Target, a flavin reductase like domain-containing protein from Archaea: MKTINVKSEEFYTLIFPCKTFLLTVGGNIITVSWLMPVSKNPPILVTSIKPQRHSYKLLRKYMDFVVNVPPMDYLDDVFKCGVISGREVDKFKVTGFTKGKARKVNSCIINECIAFIECKVRDFIKAGDHDLVLGDVIECYVKEGYYSNGIYVLGKAKPIFHLGGNKFTTTVDYVKEAKA

Starting binder design: QKLTLDEALDIVRANYKDVTVNSDESNKDDPLRLIFGKDKDDDLWFFLFIQEKDGLKTYIRKVTGIRQ

The structures described here, and the verdicts on which design binds better, were computed rather than measured in a laboratory.

## Mutant 1: positions 50, 61 and 67

The starting design was the first baseline. The mutations were isoleucine 50 to valine, arginine 61 to lysine and arginine 67 to aspartate. Together they were predicted to be neutral, so the baseline stayed. On strand 3, Ile50 had only grazed the target's Glu88 and Val89, and Val50 held no steady contact. On strand 4, the Arg61 side chain had hydrogen-bonded to the backbone of the target's Val83; Lys61 made only light contact there. In the C-terminal loop, Arg67 had sat against the target's Arg53 and Val83. Asp67 kept Arg53 and a backbone-to-backbone hydrogen bond with Gly82, but lost Val83. Removing a positive charge beside Arg53 may have offset the losses.

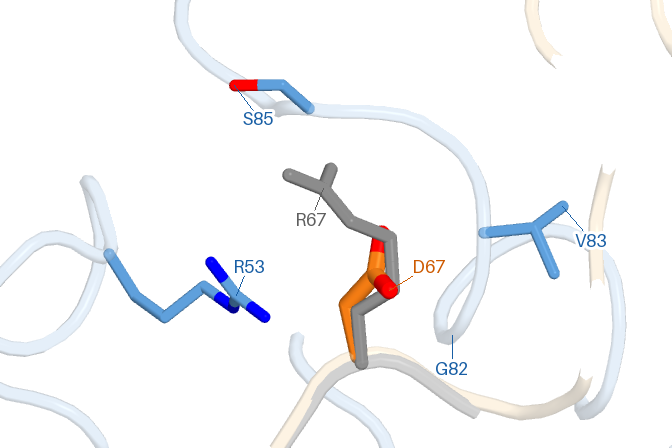
Arginine 67 to aspartate, with the old side chain in gray, the new one in orange and target residues, including Arg53, Gly82 and Val83, in blue. Here and below, any dashes link polar atoms that lie close in one sampled model; only those that persist from model to model count as bonds in the text.

## Mutant 2: positions 61, 66 and 67

This mutant combined arginine 61 to glutamine, isoleucine 66 to lysine and arginine 67 to lysine. It was predicted to impair binding, and the baseline stayed. Ile66, in the C-terminal loop, had filled a site formed by the target's Thr31, Val32, Phe79, Gly82 and His162. The model gave no reliable placement for the mutant, so its new contacts cannot be read. A plausible factor is that lysine brought a charge to a largely nonpolar site.

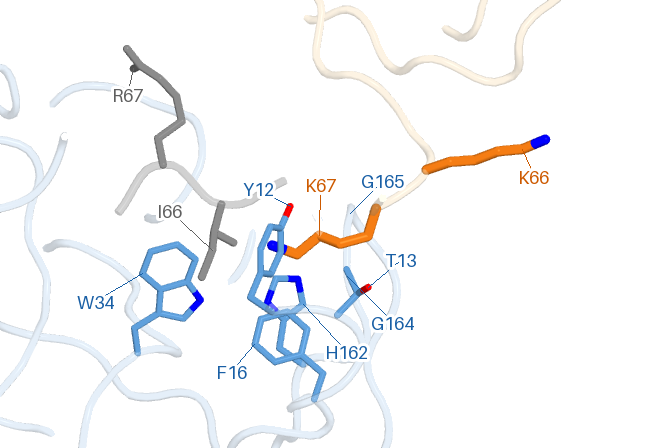
Isoleucine 66 to lysine and arginine 67 to lysine, laid onto the earlier design's pose, near the target's Trp34, His162 and Gly165.

## Mutant 3: positions 24, 25 and 32

Here aspartate 24 and glutamate 25 both became isoleucine, and leucine 32 became histidine. The set was predicted to be harmless but no improvement, leaving the baseline in place. Residue 24 had no steady target contact before or after. Ile25, in a loop, gained packing against the target's Lys80 and Val94. On strand 2, Leu32 had packed on Val94, whereas His32 only brushed Val89 and Val94. The new nonpolar contact at 25 may have compensated for the weaker one at 32.

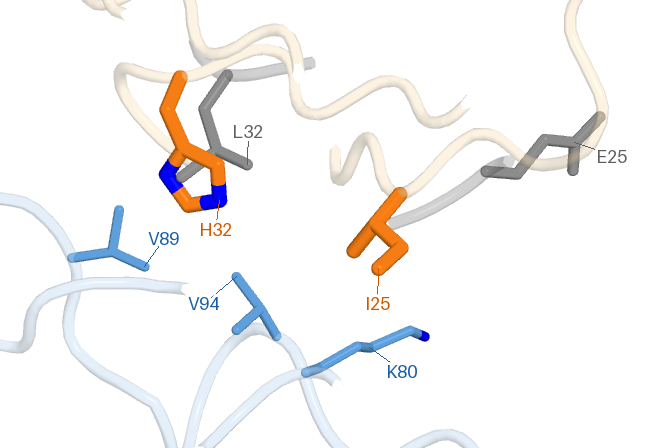
Leucine 32 to histidine and glutamate 25 to isoleucine, near the target's Lys80, Val89 and Val94.

## Mutant 4: positions 22 and 46

The mutations were asparagine 22 to threonine and phenylalanine 46 to tyrosine. This pair was expected to be a far stronger binder, and it became the new baseline. On strand 3, Phe46 had packed on the target's Ile84. Tyr46 kept that contact and added both packing and a hydrogen bond to Glu88. Thr22 made no steady target contact. Elsewhere, the binder's Glu25 and Asp30 formed salt bridges with the target's Lys80 and Lys93. Tyrosine keeps the aromatic ring and adds a hydroxyl, which probably helped beside a charged glutamate, though the two mutations were never tested apart.

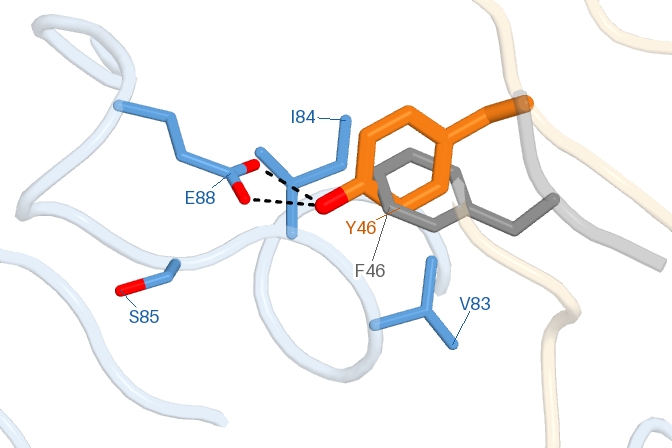
Phenylalanine 46 to tyrosine, near the target's Val83, Ile84 and Glu88.

## Mutant 5: positions 25, 32 and 34

Glutamate 25 became aspartate, leucine 32 became alanine and leucine 34 became glutamate. The combination was predicted to be strongly deleterious, so the baseline stayed. In the baseline, Glu25 formed its salt bridge with the target's Lys80, while Leu32 and Leu34, neighbors on strand 2, both packed on Val94. No trustworthy pose emerged for the mutant. A smaller side chain at 32 and a charged one at 34 would both be expected to suit nonpolar Val94 poorly.

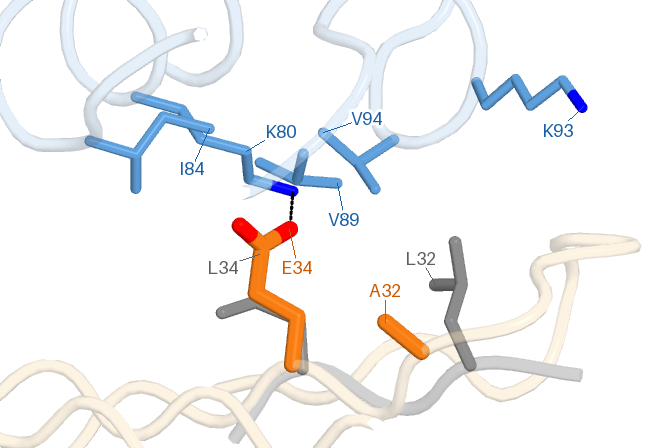
Leucine 34 to glutamate and leucine 32 to alanine, near the target's Lys80, Ile84 and Val94.

## Mutant 6: positions 34, 66 and 68

The changes were leucine 34 to tryptophan, isoleucine 66 to tyrosine and glutamine 68 to leucine. As a set they were predicted to impair binding, and the baseline was kept. Trp34 actually gained contacts, packing on the target's Lys80, Ile84 and Val94 and hydrogen-bonding to the backbone of Val94. Tyr66 kept Phe79 but left Thr31, Gly82, His162 and Phe168. At the C-terminus, the Gln68 side chain had hydrogen-bonded to Thr47 and to the backbone of Ser33, Trp34 and Ser48. Leu68 packed on Thr31, His162 and Phe168 instead. Leucine's side chain cannot hydrogen-bond, a likely part of the cost.

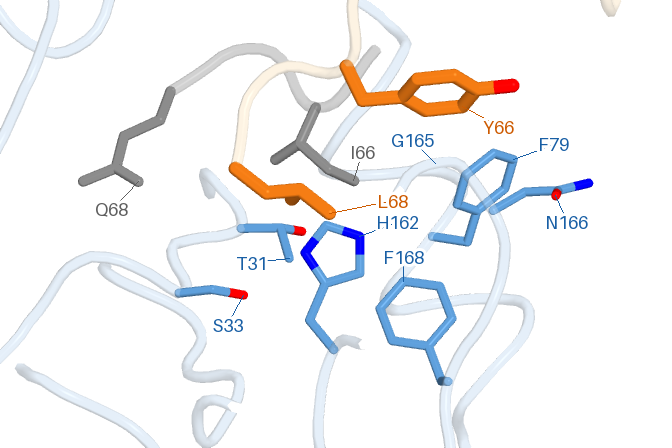
Glutamine 68 to leucine and isoleucine 66 to tyrosine, with the old binder laid onto the new pose, near the target's Thr31, Phe79 and His162.

## Mutant 7: positions 36, 66 and 68

Phenylalanine 36 to valine, isoleucine 66 to leucine and glutamine 68 to valine were introduced together. The mutant was expected to be a much weaker binder, and the baseline stayed. Phe36, on strand 2, had packed on the target's Lys80 and Val83; Ile66 and Gln68 had held the sites just described. The mutant's pose was too uncertain to show which contacts survived. Valine at 68, like leucine, cannot replace glutamine's side-chain hydrogen bonds, which may have contributed.

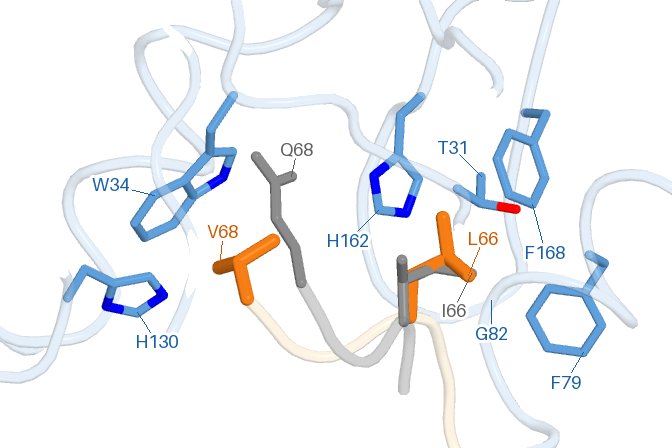
Isoleucine 66 to leucine and glutamine 68 to valine, near the target's Trp34, Phe79 and His162.

## Mutant 8: positions 32 and 61

This mutant carried leucine 32 to alanine and arginine 61 to lysine. It was predicted to be severely harmful, so the baseline did not change. Leu32 had packed on the target's Val94; Ala32 merely touched Val89. Arg61, which formed a salt bridge with Glu88 in this baseline, gave way to a lysine with no steady contact. The small alanine probably left Val94 poorly covered, but the pair cannot be separated.

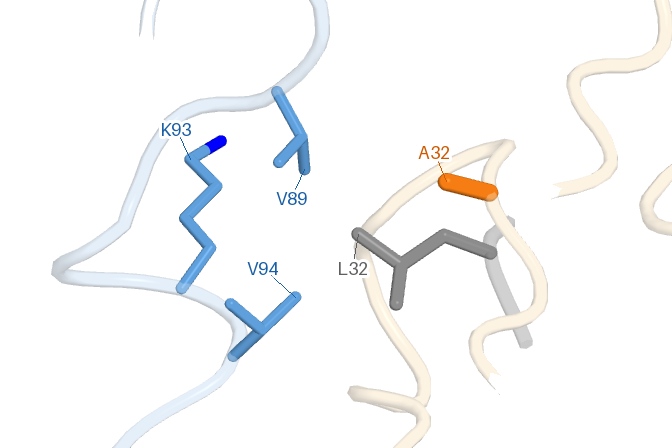
Leucine 32 to alanine, near the target's Val89, Lys93 and Val94.

## Mutant 9: position 68

Glutamine 68 to leucine was tested alone, and it was predicted to impair binding. The baseline stayed. Leu68 kept packing on the target's Trp34 and added Tyr12, but every hydrogen bond made by Gln68 disappeared, including the backbone-to-backbone one with Lys50. New contacts elsewhere, such as Leu34 on Lys80, did not make up for this. The lost polar contacts are the likeliest reason.

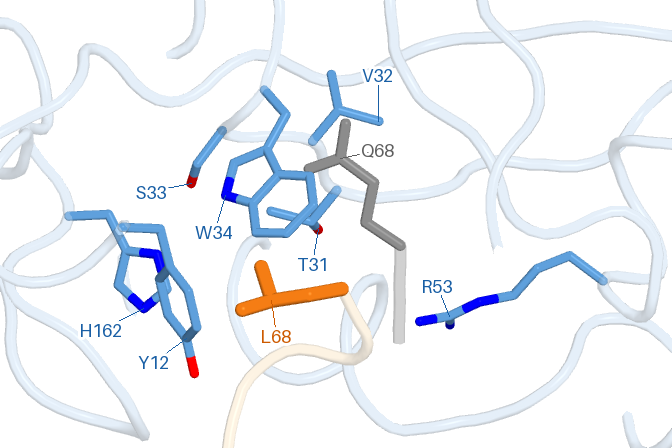
Glutamine 68 to leucine, near the target's Tyr12, Ser33 and Trp34.

## Mutant 10: positions 65 and 66

Glycine 65 became tyrosine and isoleucine 66 became threonine. Binding was predicted to be impaired, and the baseline was retained. Gly65 had barely met the target, while Tyr65 packed on its Phe79, Gly165 and Asn166. Thr66, however, left Ile66's site and only grazed Lys50 and Arg53. Threonine is smaller and more polar than isoleucine, so it may have suited the site less well.

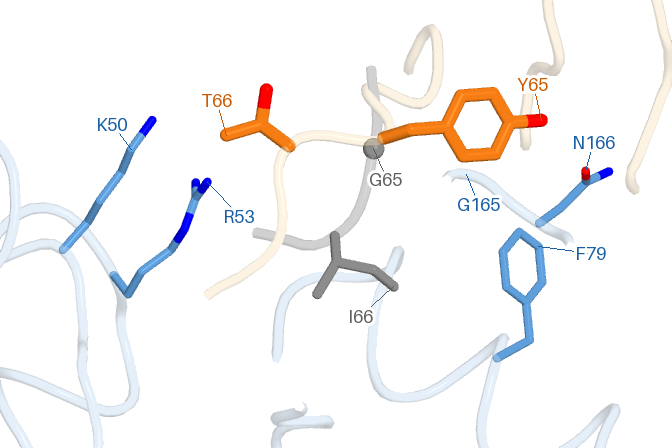
Isoleucine 66 to threonine and glycine 65 to tyrosine, with the old binder laid onto the new pose, near the target's Arg53, Phe79 and Asn166.

## Mutant 11: positions 50, 66 and 67

The mutations were isoleucine 50 to histidine, isoleucine 66 to aspartate and arginine 67 to histidine. Together they were predicted to be highly deleterious, leaving the baseline unchanged. His50 lost a light contact with the target's Glu88. Asp66 only skimmed His162 and Gly165. His67 stayed on Arg53 but lost Val83 and the hydrogen bond with Gly82. A charged aspartate was probably a poor substitute for isoleucine near Phe79.

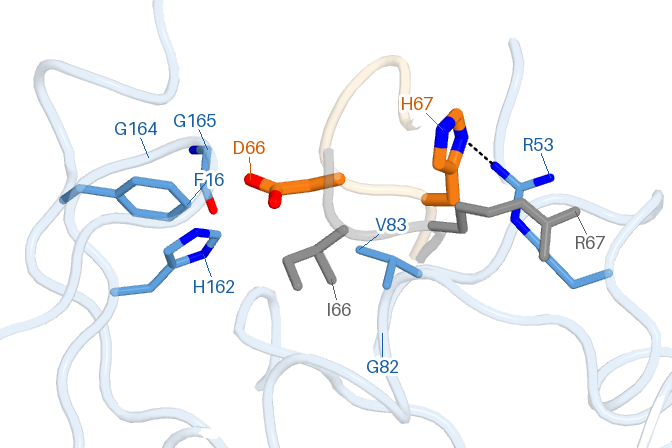
Arginine 67 to histidine and isoleucine 66 to aspartate, near the target's Arg53, Gly82 and His162.

## Mutant 12: positions 23, 33 and 54

Serine 23 to lysine, arginine 33 to tyrosine and aspartate 54 to serine were combined. The mutant was predicted to improve binding and became the new baseline. None of the three positions had a steady target contact before or after. Nearby, the binder's Thr22 gained a hydrogen bond to the target's Lys80 and packing on Val94, yet Glu25 lost its salt bridge with Lys80 and Asp30 its packing on Lys93. These mixed contacts do not explain the gain.

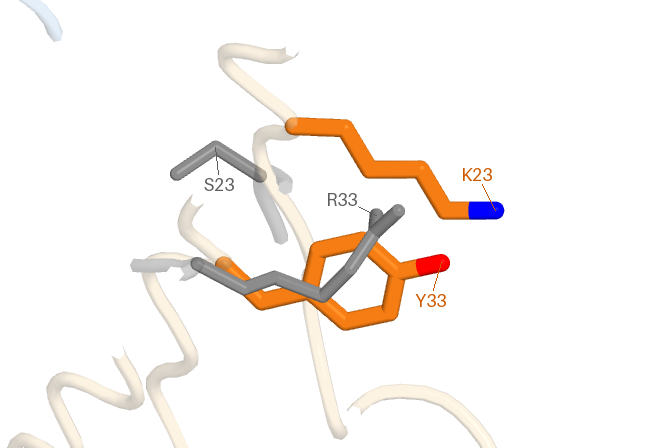
Serine 23 to lysine and arginine 33 to tyrosine, with the old binder laid onto the new pose and no target residue close enough to be drawn.

## Mutant 13: positions 59 and 67

Tyrosine 59 became phenylalanine and arginine 67 became aspartate. The pair was expected to be a weaker binder, so the baseline stayed. Phe59, on strand 4, still packed on the target's Glu88. Asp67 gained a salt bridge with Lys50 and kept Arg53 and Gly82, but lost Val83. Tyr46 and Arg61 also lost their contacts with Val83, which may have outweighed the new salt bridge. Asp67 had earlier been part of a neutral set, so it cannot be blamed alone.

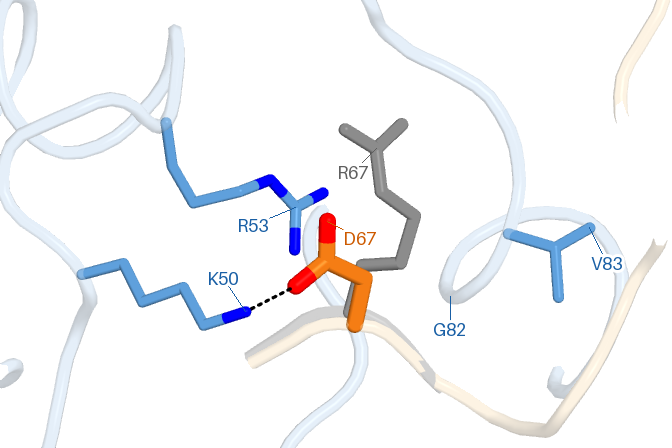
Arginine 67 to aspartate, near the target's Lys50, Arg53 and Val83.

## Mutant 14: position 34

The only mutation was leucine 34 to valine. It was predicted to be beneficial, and it became the new baseline. Leu34 had packed on the target's Ile84 and Val94; Val34 kept Ile84 and exchanged Val94 for Val89. Valine is smaller but still nonpolar, which fits these neighbors. The contacts alone do not show why it did better.

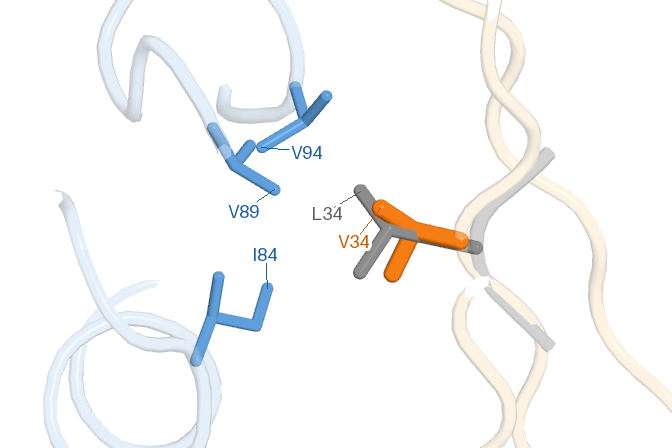
Leucine 34 to valine, near the target's Ile84, Val89 and Val94.

## Mutant 15: position 44

Leucine 44 to lysine, a single mutation on strand 3, was predicted to be strongly harmful. The baseline stayed. Leu44 had packed on the target's Phe79, and no dependable pose was obtained with Lys44. A charged side chain is probably a poor partner for that aromatic ring.

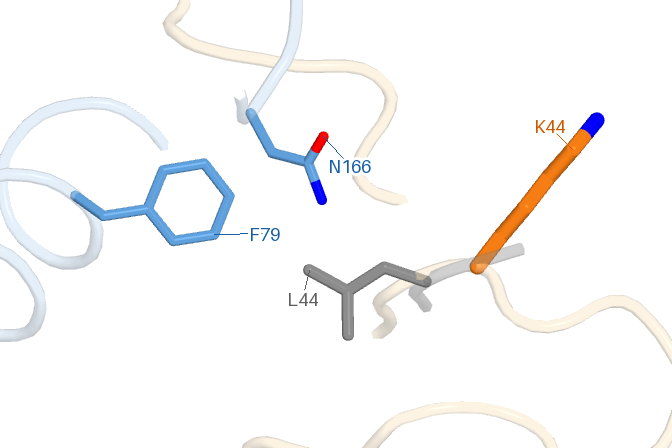
Leucine 44 to lysine, near the target's Phe79 and Asn166.

## The best design

The best design was the baseline from mutant 14, carrying Thr22, Lys23, Tyr33, Val34, Tyr46 and Ser54. It was predicted to be a far stronger binder than the starting design.

Final binder design: QKLTLDEALDIVRANYKDVTVTKDESNKDDPLYVIFGKDKDDDLWYFLFIQEKSGLKTYIRKVTGIRQ

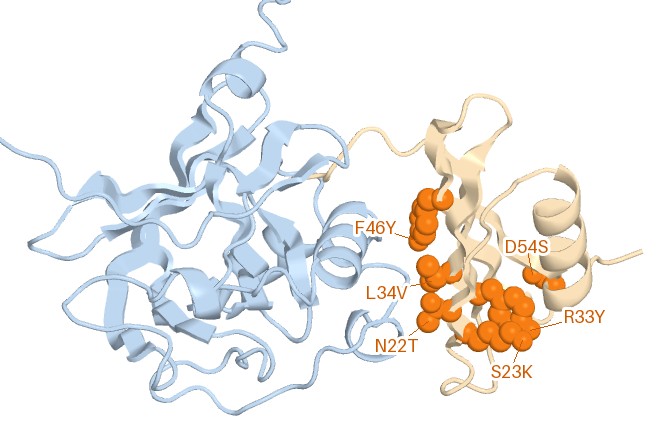
The whole final complex, with the target in pale blue, the binder in pale orange and the side chains that differ from the start as orange spheres.

## What this target wants from a binder

The predictions favor a nonpolar face on the binder's central strands. Position 44 should stay nonpolar against the target's Phe79, since lysine alone was strongly harmful. Position 34 favored valine near Ile84 and Val89. Leucine at 32 looks preferable to alanine, which appeared in two strongly harmful sets, although histidine there was part of a neutral one. Tyrosine at 46 is favored near Val83 and Ile84, with the doubt that it arrived together with Thr22.

In the C-terminal loop, Gln68 has the clearest polar role: its side chain hydrogen-bonds to Thr47 and to nearby backbone, and leucine alone impaired predicted binding. Ile66 suits the site around Phe79 and His162. Lysine, tyrosine, leucine, threonine and aspartate all appeared there in losing sets, though never alone. Arginine remains the safer choice at 61 and 67, but the evidence is mixed, because Lys61 and Asp67 also shared a neutral set.

The predictions advise against placing charge in the nonpolar sites, or trading Gln68's hydrogen bonds for greasy packing. They also suggest that positions away from the interface can matter, even when the contacts do not show why.